The target is a DUF4160 domain-containing protein from Pseudomonadota: MNTIYRDGKVKISVYADHAPVHFHVRTPDGDSAVDLATMTELAGHANRKLLAKAITWALANRPVIQAEWDKLNGA

The starting binder is a nanobody, numbered sequentially along its chain: QLQLVESGGGLVQAGGSMRLSCAASGTIRMYEMGWHRQAPGKQRELVAKIAGKFIKYDDSVKGRFTISRDNTKNTVYLQMNSLKVEDTAVYYCAAQTFTPDGKKYWGQGTQVTVSS

In silico complex, binder last:
Amino acid sequence: MNTIYRDGKVKISVYADHAPVHFHVRTPDGDSAVDLATMTELAGHANRKLLAKAITWALANRPVIQAEWDKLNGA
Amino acid sequence: QLQLVESGGGLVQAGGSMRLSCAASGTIRMYEMGWHRQAPGKQRELVAKIAGKFIKYDDSVKGRFTISRDNTKNTVYLQMNSLKVEDTAVYYCAAQTFTPDGKKYWGQGTQVTVSS
Repeated sequence: MNTIYRDGKVKISVYADHAPVHFHVRTPDGDSAVDLATMTELAGHANRKLLAKAITWALANRPVIQAEWDKLNGA
Repeated sequence: QLQLVESGGGLVQAGGSMRLSCAASGTIRMYEMGWHRQAPGKQRELVAKIAGKFIKYDDSVKGRFTISRDNTKNTVYLQMNSLKVEDTAVYYCAAQTFTPDGKKYWGQGTQVTVSS
């Protein structure tokens, strides 16, 4: 796991994990897995406001997330 | 501990349709849900999977099978149309977490037999 973004109570982390390419939005109330290609939630129950904040950052930073996925998943 | 129970299998003629259901003992919103199948003498293989809006099908079933879910009923479905003899297999429901351990839960399977 590697945390690539922190802003207050919200973190974005990337794990070594199976496809599709995704990232984790971690909040005090719960976590969600988000599809990198579509920016839609795959699974989870992260705080809705913090999830939206994280997705805003992720939209502007797709290459950072993709690079960390590739590093952790052997690509 | 998530338990999965498949239903809806049976005997069907080639070209027919069948709908499989998978009832989960808990909320499925936390999981990638899927259907796998195992024909005699073959390894278990992915048929379809769904998580949120993400859906993936094996090429052999694309256009013929549709996976869906009802989070309020904790149930996953597989609609199978235009069935072929080669679709004959035991069909398993699966659930997998998006955690580093990738824990996977399996149902006991339901037999689907397609006769020509």

All structures and binding effects described here are computed estimates that await experimental confirmation.

When M30K is introduced, the predicted complex with the target is weaker. In CDR1, the binder's first recognition loop, Met30 lies against the target's Gly44 and His45. The mutant cannot be placed reliably, so its contacts are unknown, but a charged lysine may be a poor replacement for a nonpolar chain at this spot. The starting design remains the baseline.

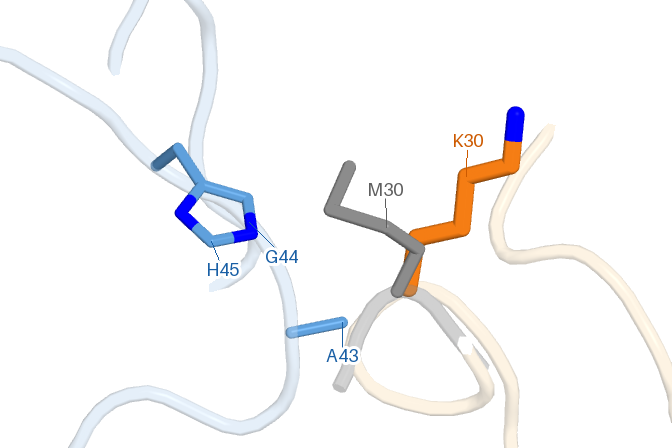
M30K beside target Ala43, Gly44 and His45, with the old side chain in gray, the new one in orange and target residues in blue. Dashes in these pictures mark polar contacts in a single prediction; only those that persist from model to model count as bonds in the text.

Predicted binding strength for the T99G mutant is higher than for the baseline. Thr99, in CDR3, only grazes the target's Asp17, whereas Gly99 forms a hydrogen bond to it through the backbone. With no side chain, glycine probably lets the loop bend or approach as this bond requires. T99G is carried forward.

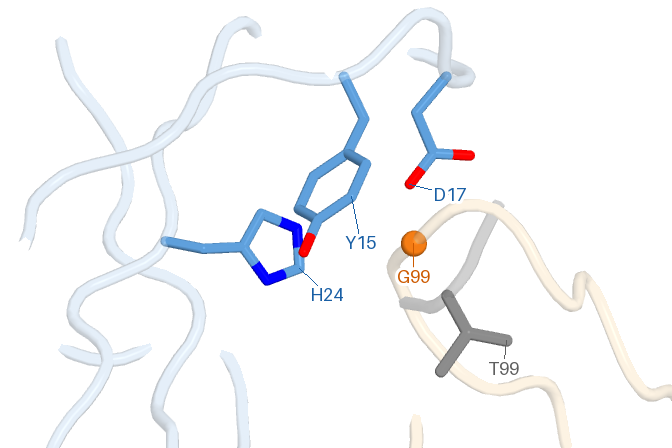
T99G near target Tyr15, Asp17 and His24.

With G99A in the binder, predicted affinity falls. The backbone hydrogen bond to the target's Asp17 gives way to a glancing contact like the one threonine makes. Even a methyl group appears to be too much at this position, and Gly99 stays.

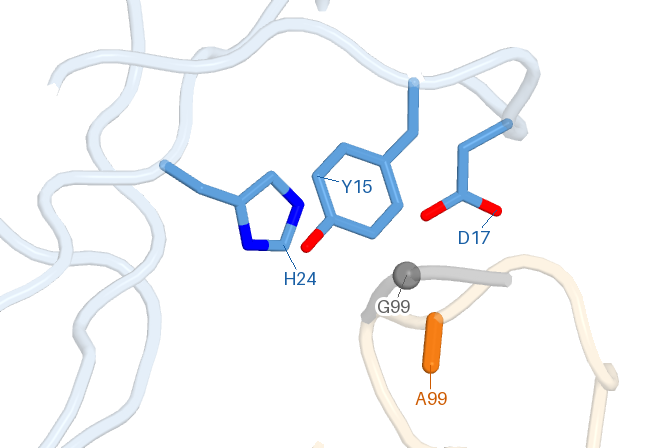
G99A near target Tyr15, Asp17 and His24.

The next mutant is K49Q/K53H/P100Y, and its computed affinity worsens. In CDR2, Gln49 gives up lysine's faint contact with the target's His18 and Ala19, while His53 settles against target Thr40, which Lys53 only brushes. In CDR3, Pro100 rests on target Tyr15, but the larger Tyr100 merely skims Tyr15 and Ala16. Losing the fit of proline against an aromatic ring could be costly, although the substitutions cannot be judged separately. None is kept.

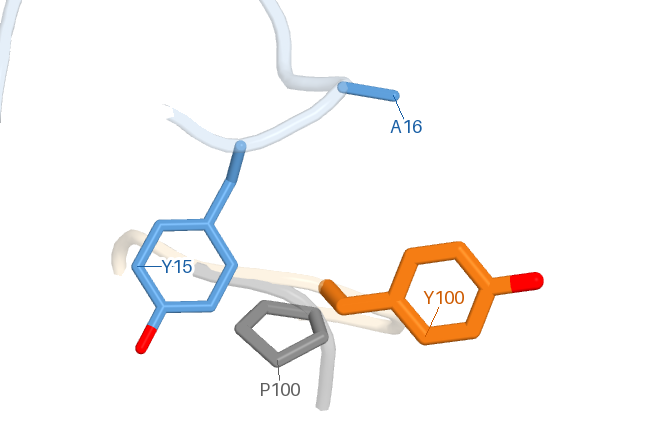
P100Y with target Tyr15 and Ala16.

Computationally, the binder carrying R29H binds comparably to the baseline. Arginine and histidine at this CDR1 position both hydrogen-bond to the backbone of the target's Gly44, partly through their own main chain, which may explain the tolerance. Histidine also removes a positive charge from the vicinity of target Arg48, to no evident advantage. The baseline keeps Arg29.

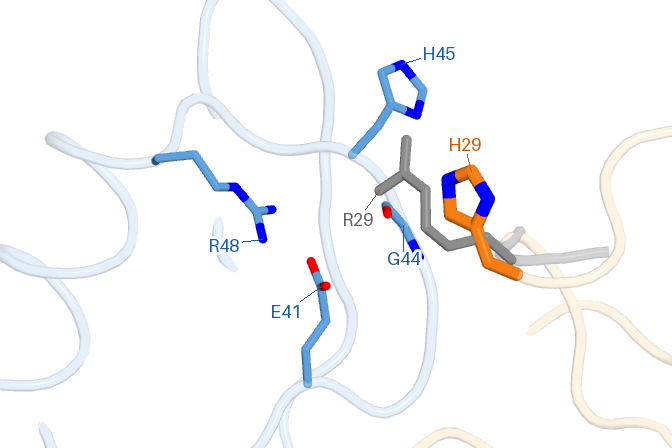
R29H among target Glu41, Gly44, His45 and Arg48.

When K49R is introduced, the modelled complex is tighter. Lys49 scarcely reaches the target's His18 and Ala19, but Arg49 hydrogen-bonds to His18 and to the backbone of Ala19. Since the charge is unchanged, the gain likely comes from arginine's longer reach and its flat guanidinium group, which is rich in hydrogen-bond donors. K49R joins T99G in the baseline.

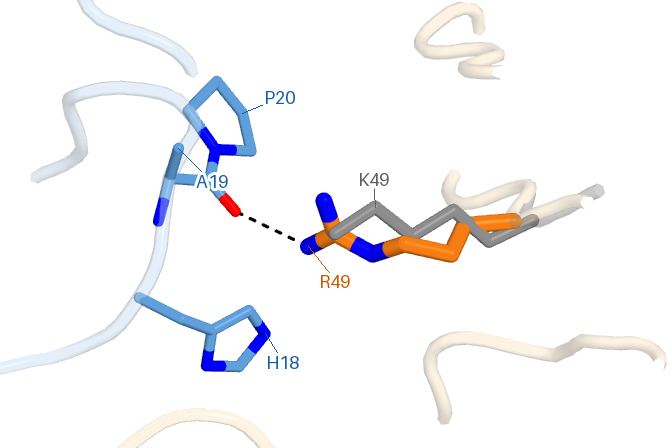
K49R beside target His18, Ala19 and Pro20.

For the R29T/M30L/Q96L mutant, predicted binding strength exceeds that of the baseline. Thr29 keeps the main-chain bond with the target's Gly44 but forfeits a salt bridge to target Glu41 that Arg29 makes in the current baseline. Leu30 takes over methionine's place against target Gly44 and His45. In CDR3, Leu96 sits against target His18, which Gln96 hardly meets, while the binder's Arg49 loses its hydrogen bond to that histidine. Nonpolar contact with the histidine ring is a plausible source of the gain, but the credit belongs to the set, and all three are carried forward.

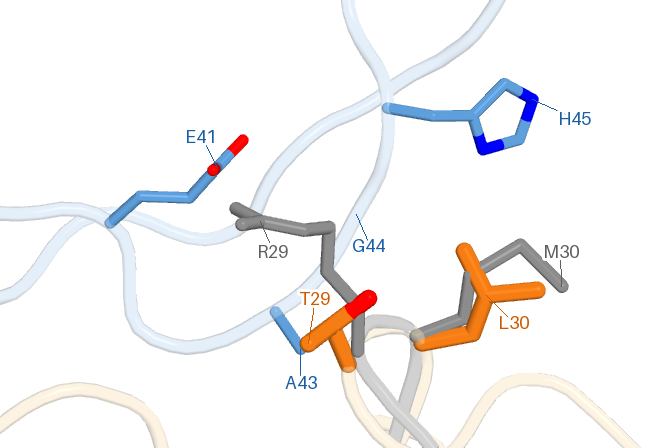
R29T/M30L with target Glu41, Ala43, Gly44 and His45.

Putting F54T/L96R/G99S into the binder makes predicted affinity fall sharply. In the baseline, Phe54 of CDR2 covers the target's Pro20 and Leu42, Leu96 meets target His18, and Gly99 bonds to target Asp17. No dependable arrangement emerges for the mutant. Replacing two hydrophobic side chains with polar ones while adding a side chain at 99 may disturb all these sites, and the set is discarded.

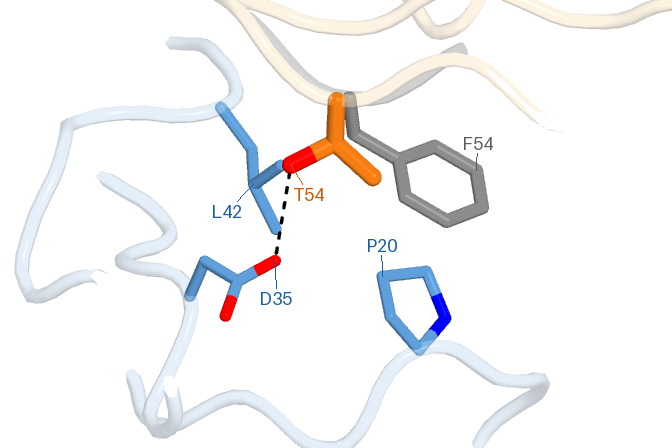
F54T near target Pro20, Asp35 and Leu42.

For F98Q, computed affinity worsens greatly. Phe98, in CDR3, nestles among the target's His18, His22, Ala33, Leu42 and Ala43, whose rings and aliphatic groups suit a large aromatic side chain. Glutamine makes only tenuous contacts in this area. The binder's Phe54 also comes away from target Leu42, and its Leu96 from target His18, although Arg49 now lies against that histidine and bonds to it. Phe98 thus seems to anchor its neighbors as well as itself, and it is retained.

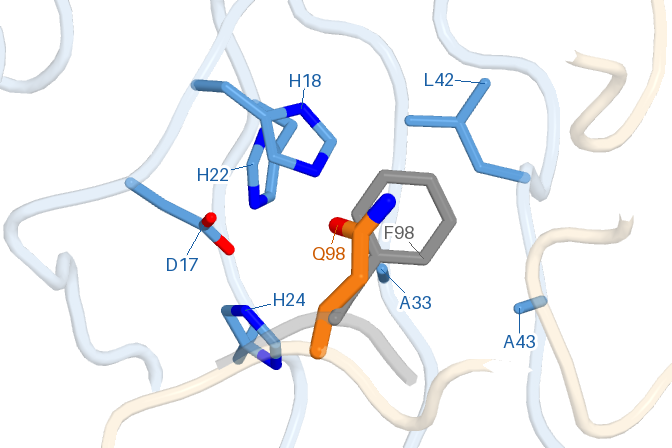
F98Q among target His18, His22, His24, Ala33 and Leu42.

In the calculations, the L30K mutant binds less favorably than the baseline. Leu30 fits closely against the target's Gly44 and His45, while lysine only skirts these residues and Ala43. Together with M30K, this suggests that the patch prefers a nonpolar partner to a flexible, charged one. Leu30 stays.

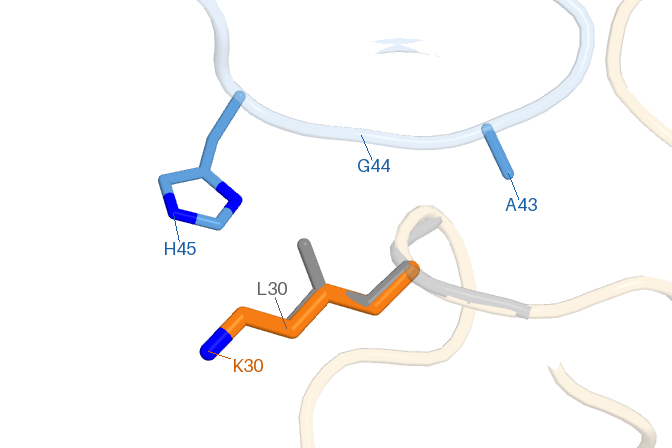
L30K beside target Ala43, Gly44 and His45.

When L30K/F54V/L96W is introduced, the predicted complex is much weaker. Lys30 has just a light touch on the target's Ala43. Val54 contacts target Asp35 and Leu42 but leaves Pro20, and Trp96 preserves the contact with target His18. Elsewhere in the binder, Thr29 loses its bond to target Gly44 and Glu32 its bond to His18, which gains one from the backbone of binder Thr97. The cost is probably spread over several sites, and the baseline stands.

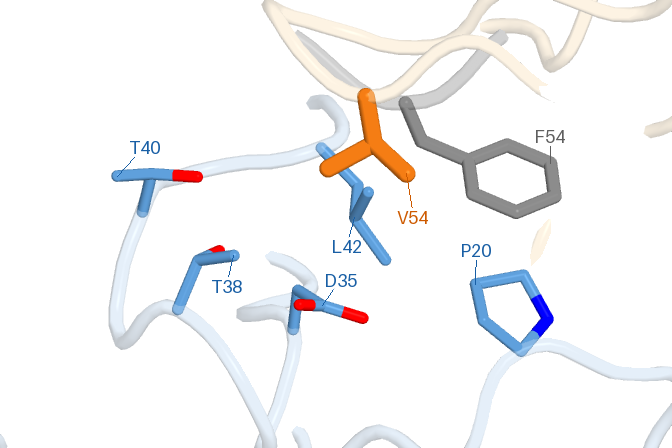
F54V, from the triple mutant, with target Pro20, Asp35, Thr38, Thr40 and Leu42.

Modelled binding strength for the R49G mutant is lower than for the baseline. Glycine has no side chain to reach the backbone of the target's Ala19, so that hydrogen bond disappears. Target His18 again trades its bond with binder Glu32 for one with the backbone of binder Thr97, an exchange that apparently does not make up for the loss. Arg49 is kept.

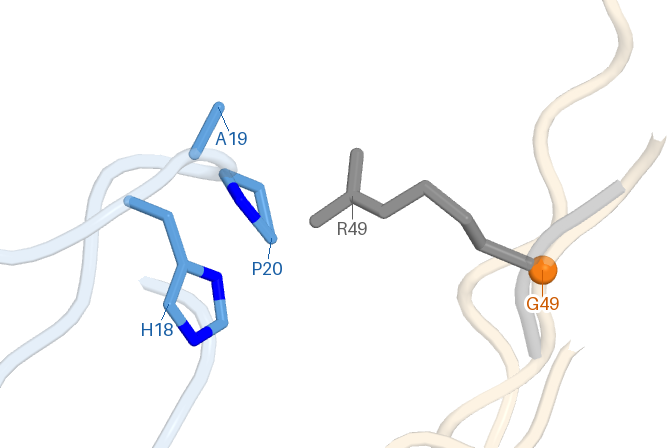
R49G beside target His18, Ala19 and Pro20.

With A51V in the binder, expected affinity drops steeply. Ala51, in CDR2, sits against the target's Leu42, and the adjacent binder residue Gly52 shares a main-chain hydrogen bond with the same leucine. The mutant's position on the target is uncertain, so crowding is only an inference, but branched valine may push apart backbones that alanine allows to meet. Ala51 remains.

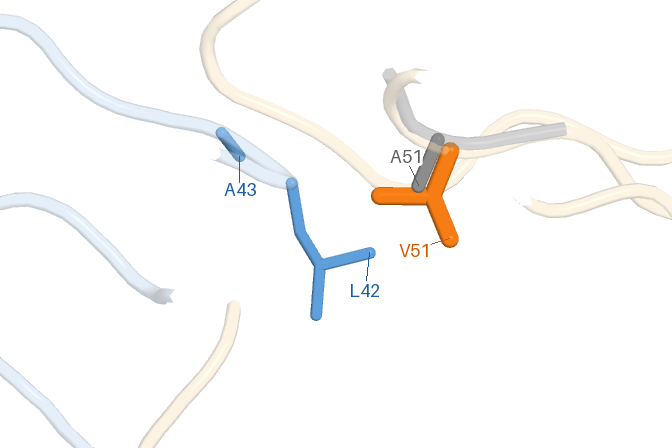
A51V next to target Leu42 and Ala43.

The F98M substitution worsens computed affinity. Methionine still reaches the target's His22, Ala33, Leu42 and Ala43, but not His18. The binder's Leu96 also loses its hold on His18, and Gly99 its bond to target Asp17, while Arg49 regains a bond to His18. A flexible hydrophobic chain seems to replace the aromatic ring only in part, so Phe98 stays.

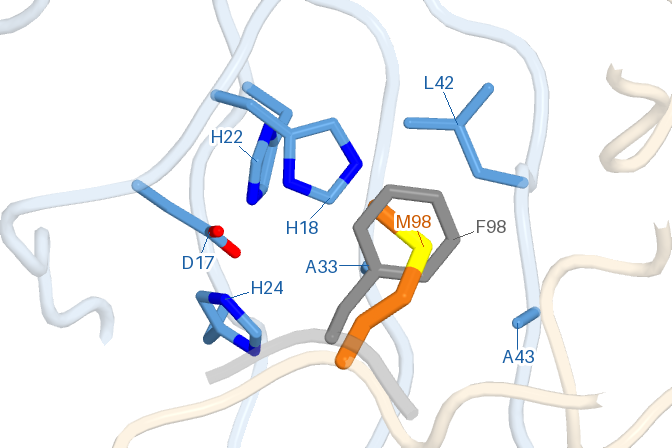
F98M among target His18, His22, Ala33, Leu42 and Ala43.

Computationally, the binder carrying F54V alone binds less well than the baseline. Valine keeps contact with the target's Leu42 but exchanges Pro20 for Asp35, a charged and presumably poorer partner for a hydrocarbon. Target His18 once more switches its hydrogen bond from binder Glu32 to the backbone of binder Thr97. Phenylalanine appears to have the span needed to cover Pro20 and Leu42 together, and it is retained.

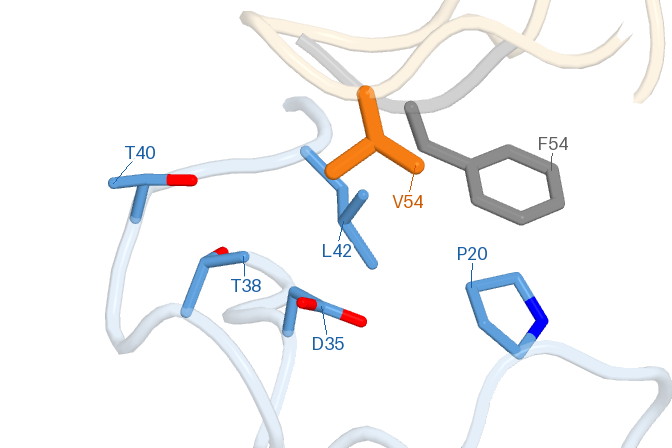
F54V with target Pro20, Asp35, Thr38, Thr40 and Leu42.

When R49H is introduced, the modelled complex is weaker. Histidine loses the bond to the backbone of the target's Ala19 and finds no lasting contact in its place. Its ring can donate a hydrogen bond but probably lies too far away, which points again to the value of arginine's reach. The baseline is unchanged.

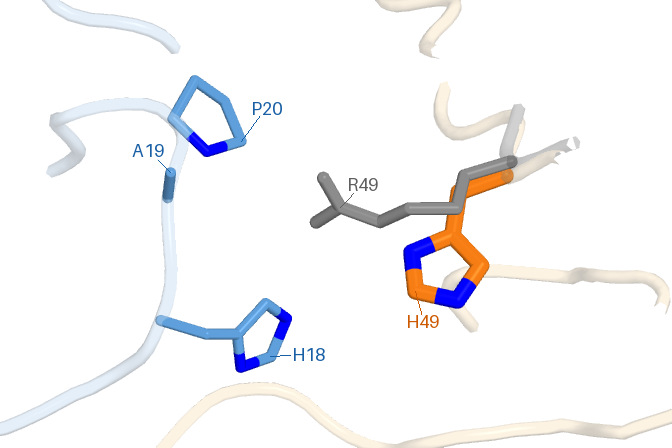
R49H beside target His18, Ala19 and Pro20.

Predicted binding strength for the L30T/R49L/G99K mutant is far below that of the baseline. Thr30 only brushes the target's Ala43 and Gly44, in place of leucine's fit against Gly44 and His45. The Leu49 side chain cannot hydrogen-bond to target Ala19, and Lys99 reduces the backbone bond with target Asp17 to a marginal contact. Each substitution removes an interaction, though their shares of the loss are unknown. None is adopted.

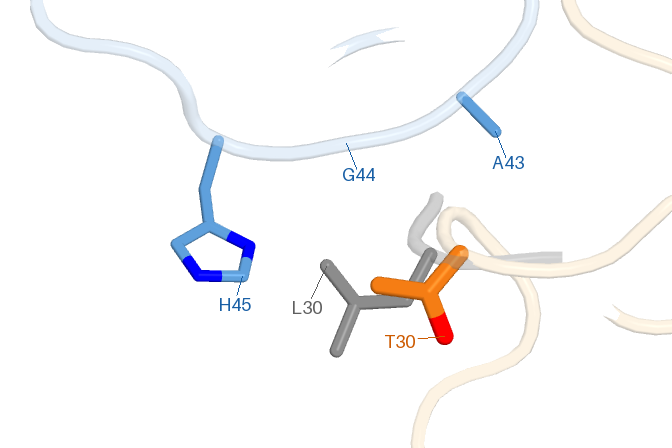
L30T beside target Ala43, Gly44 and His45.

Putting F98L into the binder lowers predicted affinity. Leucine holds on to the target's Ala33 and Leu42 but lets go of His18, His22 and Ala43, and a restored bond from binder Arg49 to His18 does not appear to compensate. Like methionine, leucine costs less than glutamine, suggesting that hydrophobicity provides part of the fit and the broad ring completes it. Phe98 is kept.

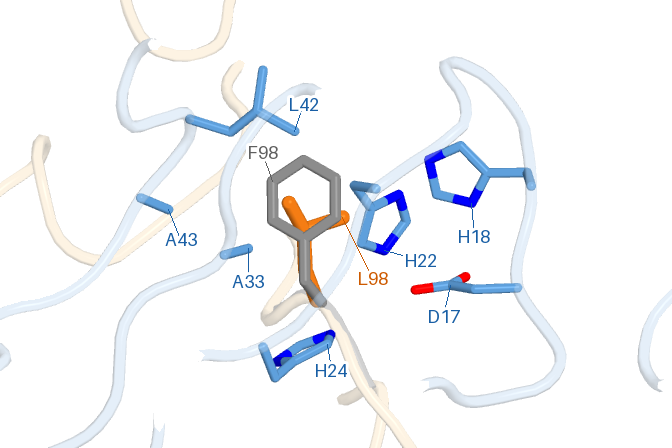
F98L among target His18, His22, Ala33, Leu42 and Ala43.

For E32Q/F98R/G99T, computed affinity worsens severely. The substitutions neutralize the CDR1 glutamate that bonds to the target's His18, put a charge where Phe98 meets target Ala33 and Leu42, and restore the less favored threonine at 99. The mutant yields no trustworthy binding geometry, so neither its contacts nor the part played by each change can be established. The baseline is retained.

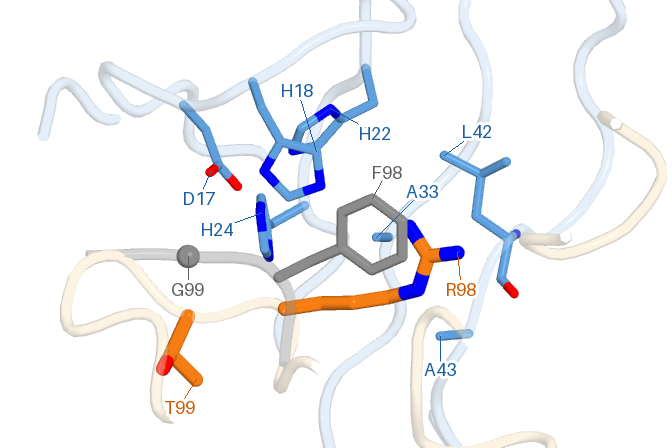
F98R/G99T laid onto the baseline's pose, near target Asp17, His18, His22, Ala33 and Leu42.

The best design overall carries R29T/M30L/K49R/Q96L/T99G. It is predicted to bind far better than the starting nanobody, and its interface is modelled with confidence.

Its sequence is: QLQLVESGGGLVQAGGSMRLSCAASGTITLYEMGWHRQAPGKQRELVARIAGKFIKYDDSVKGRFTISRDNTKNTVYLQMNSLKVEDTAVYYCAALTFGPDGKKYWGQGTQVTVSS

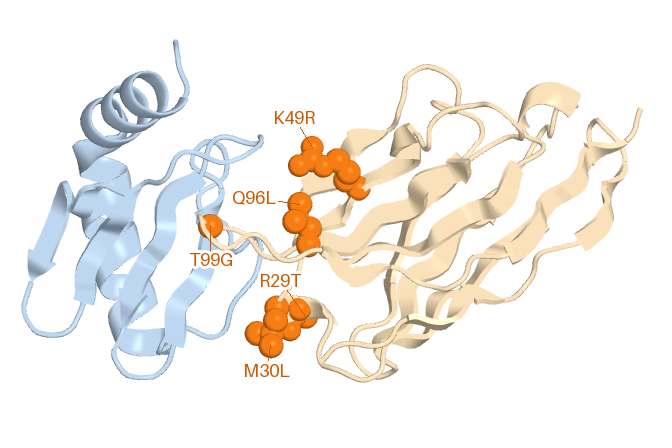
The whole final complex, with the target in pale blue, the binder in pale orange and side chains that differ from the start as orange spheres.

The predictions favor a binder that gathers hydrophobic side chains of the appropriate size around the target's Leu42. Phenylalanine is preferred at binder position 98, where it also reaches target His18, His22, Ala33 and Ala43, and at 54, where it extends to target Pro20. Position 51 is better served by small alanine, next to the main-chain bond made by Gly52. Around this center, the favored design sets Leu30 against target Gly44 and His45, Leu96 against target His18 and Pro100 against target Tyr15, although the evidence for positions 96 and 100 comes only from combined substitutions.

The favored polar contacts rely largely on backbone atoms. Binder position 99 does best with glycine, which bonds to target Asp17, and position 49 with arginine, which reaches the backbone of target Ala19. Position 29 bonds to target Gly44 through its main chain and accepts several side chains, while binder Glu32 supplies a bond to target His18 whose value is not tested alone. The changes to avoid, by these predictions, are a side chain at 99, added bulk at 51, lysine at 30, a shorter residue at 49, and loss of the aromatic ring at 54 or 98, especially to a polar group at 98.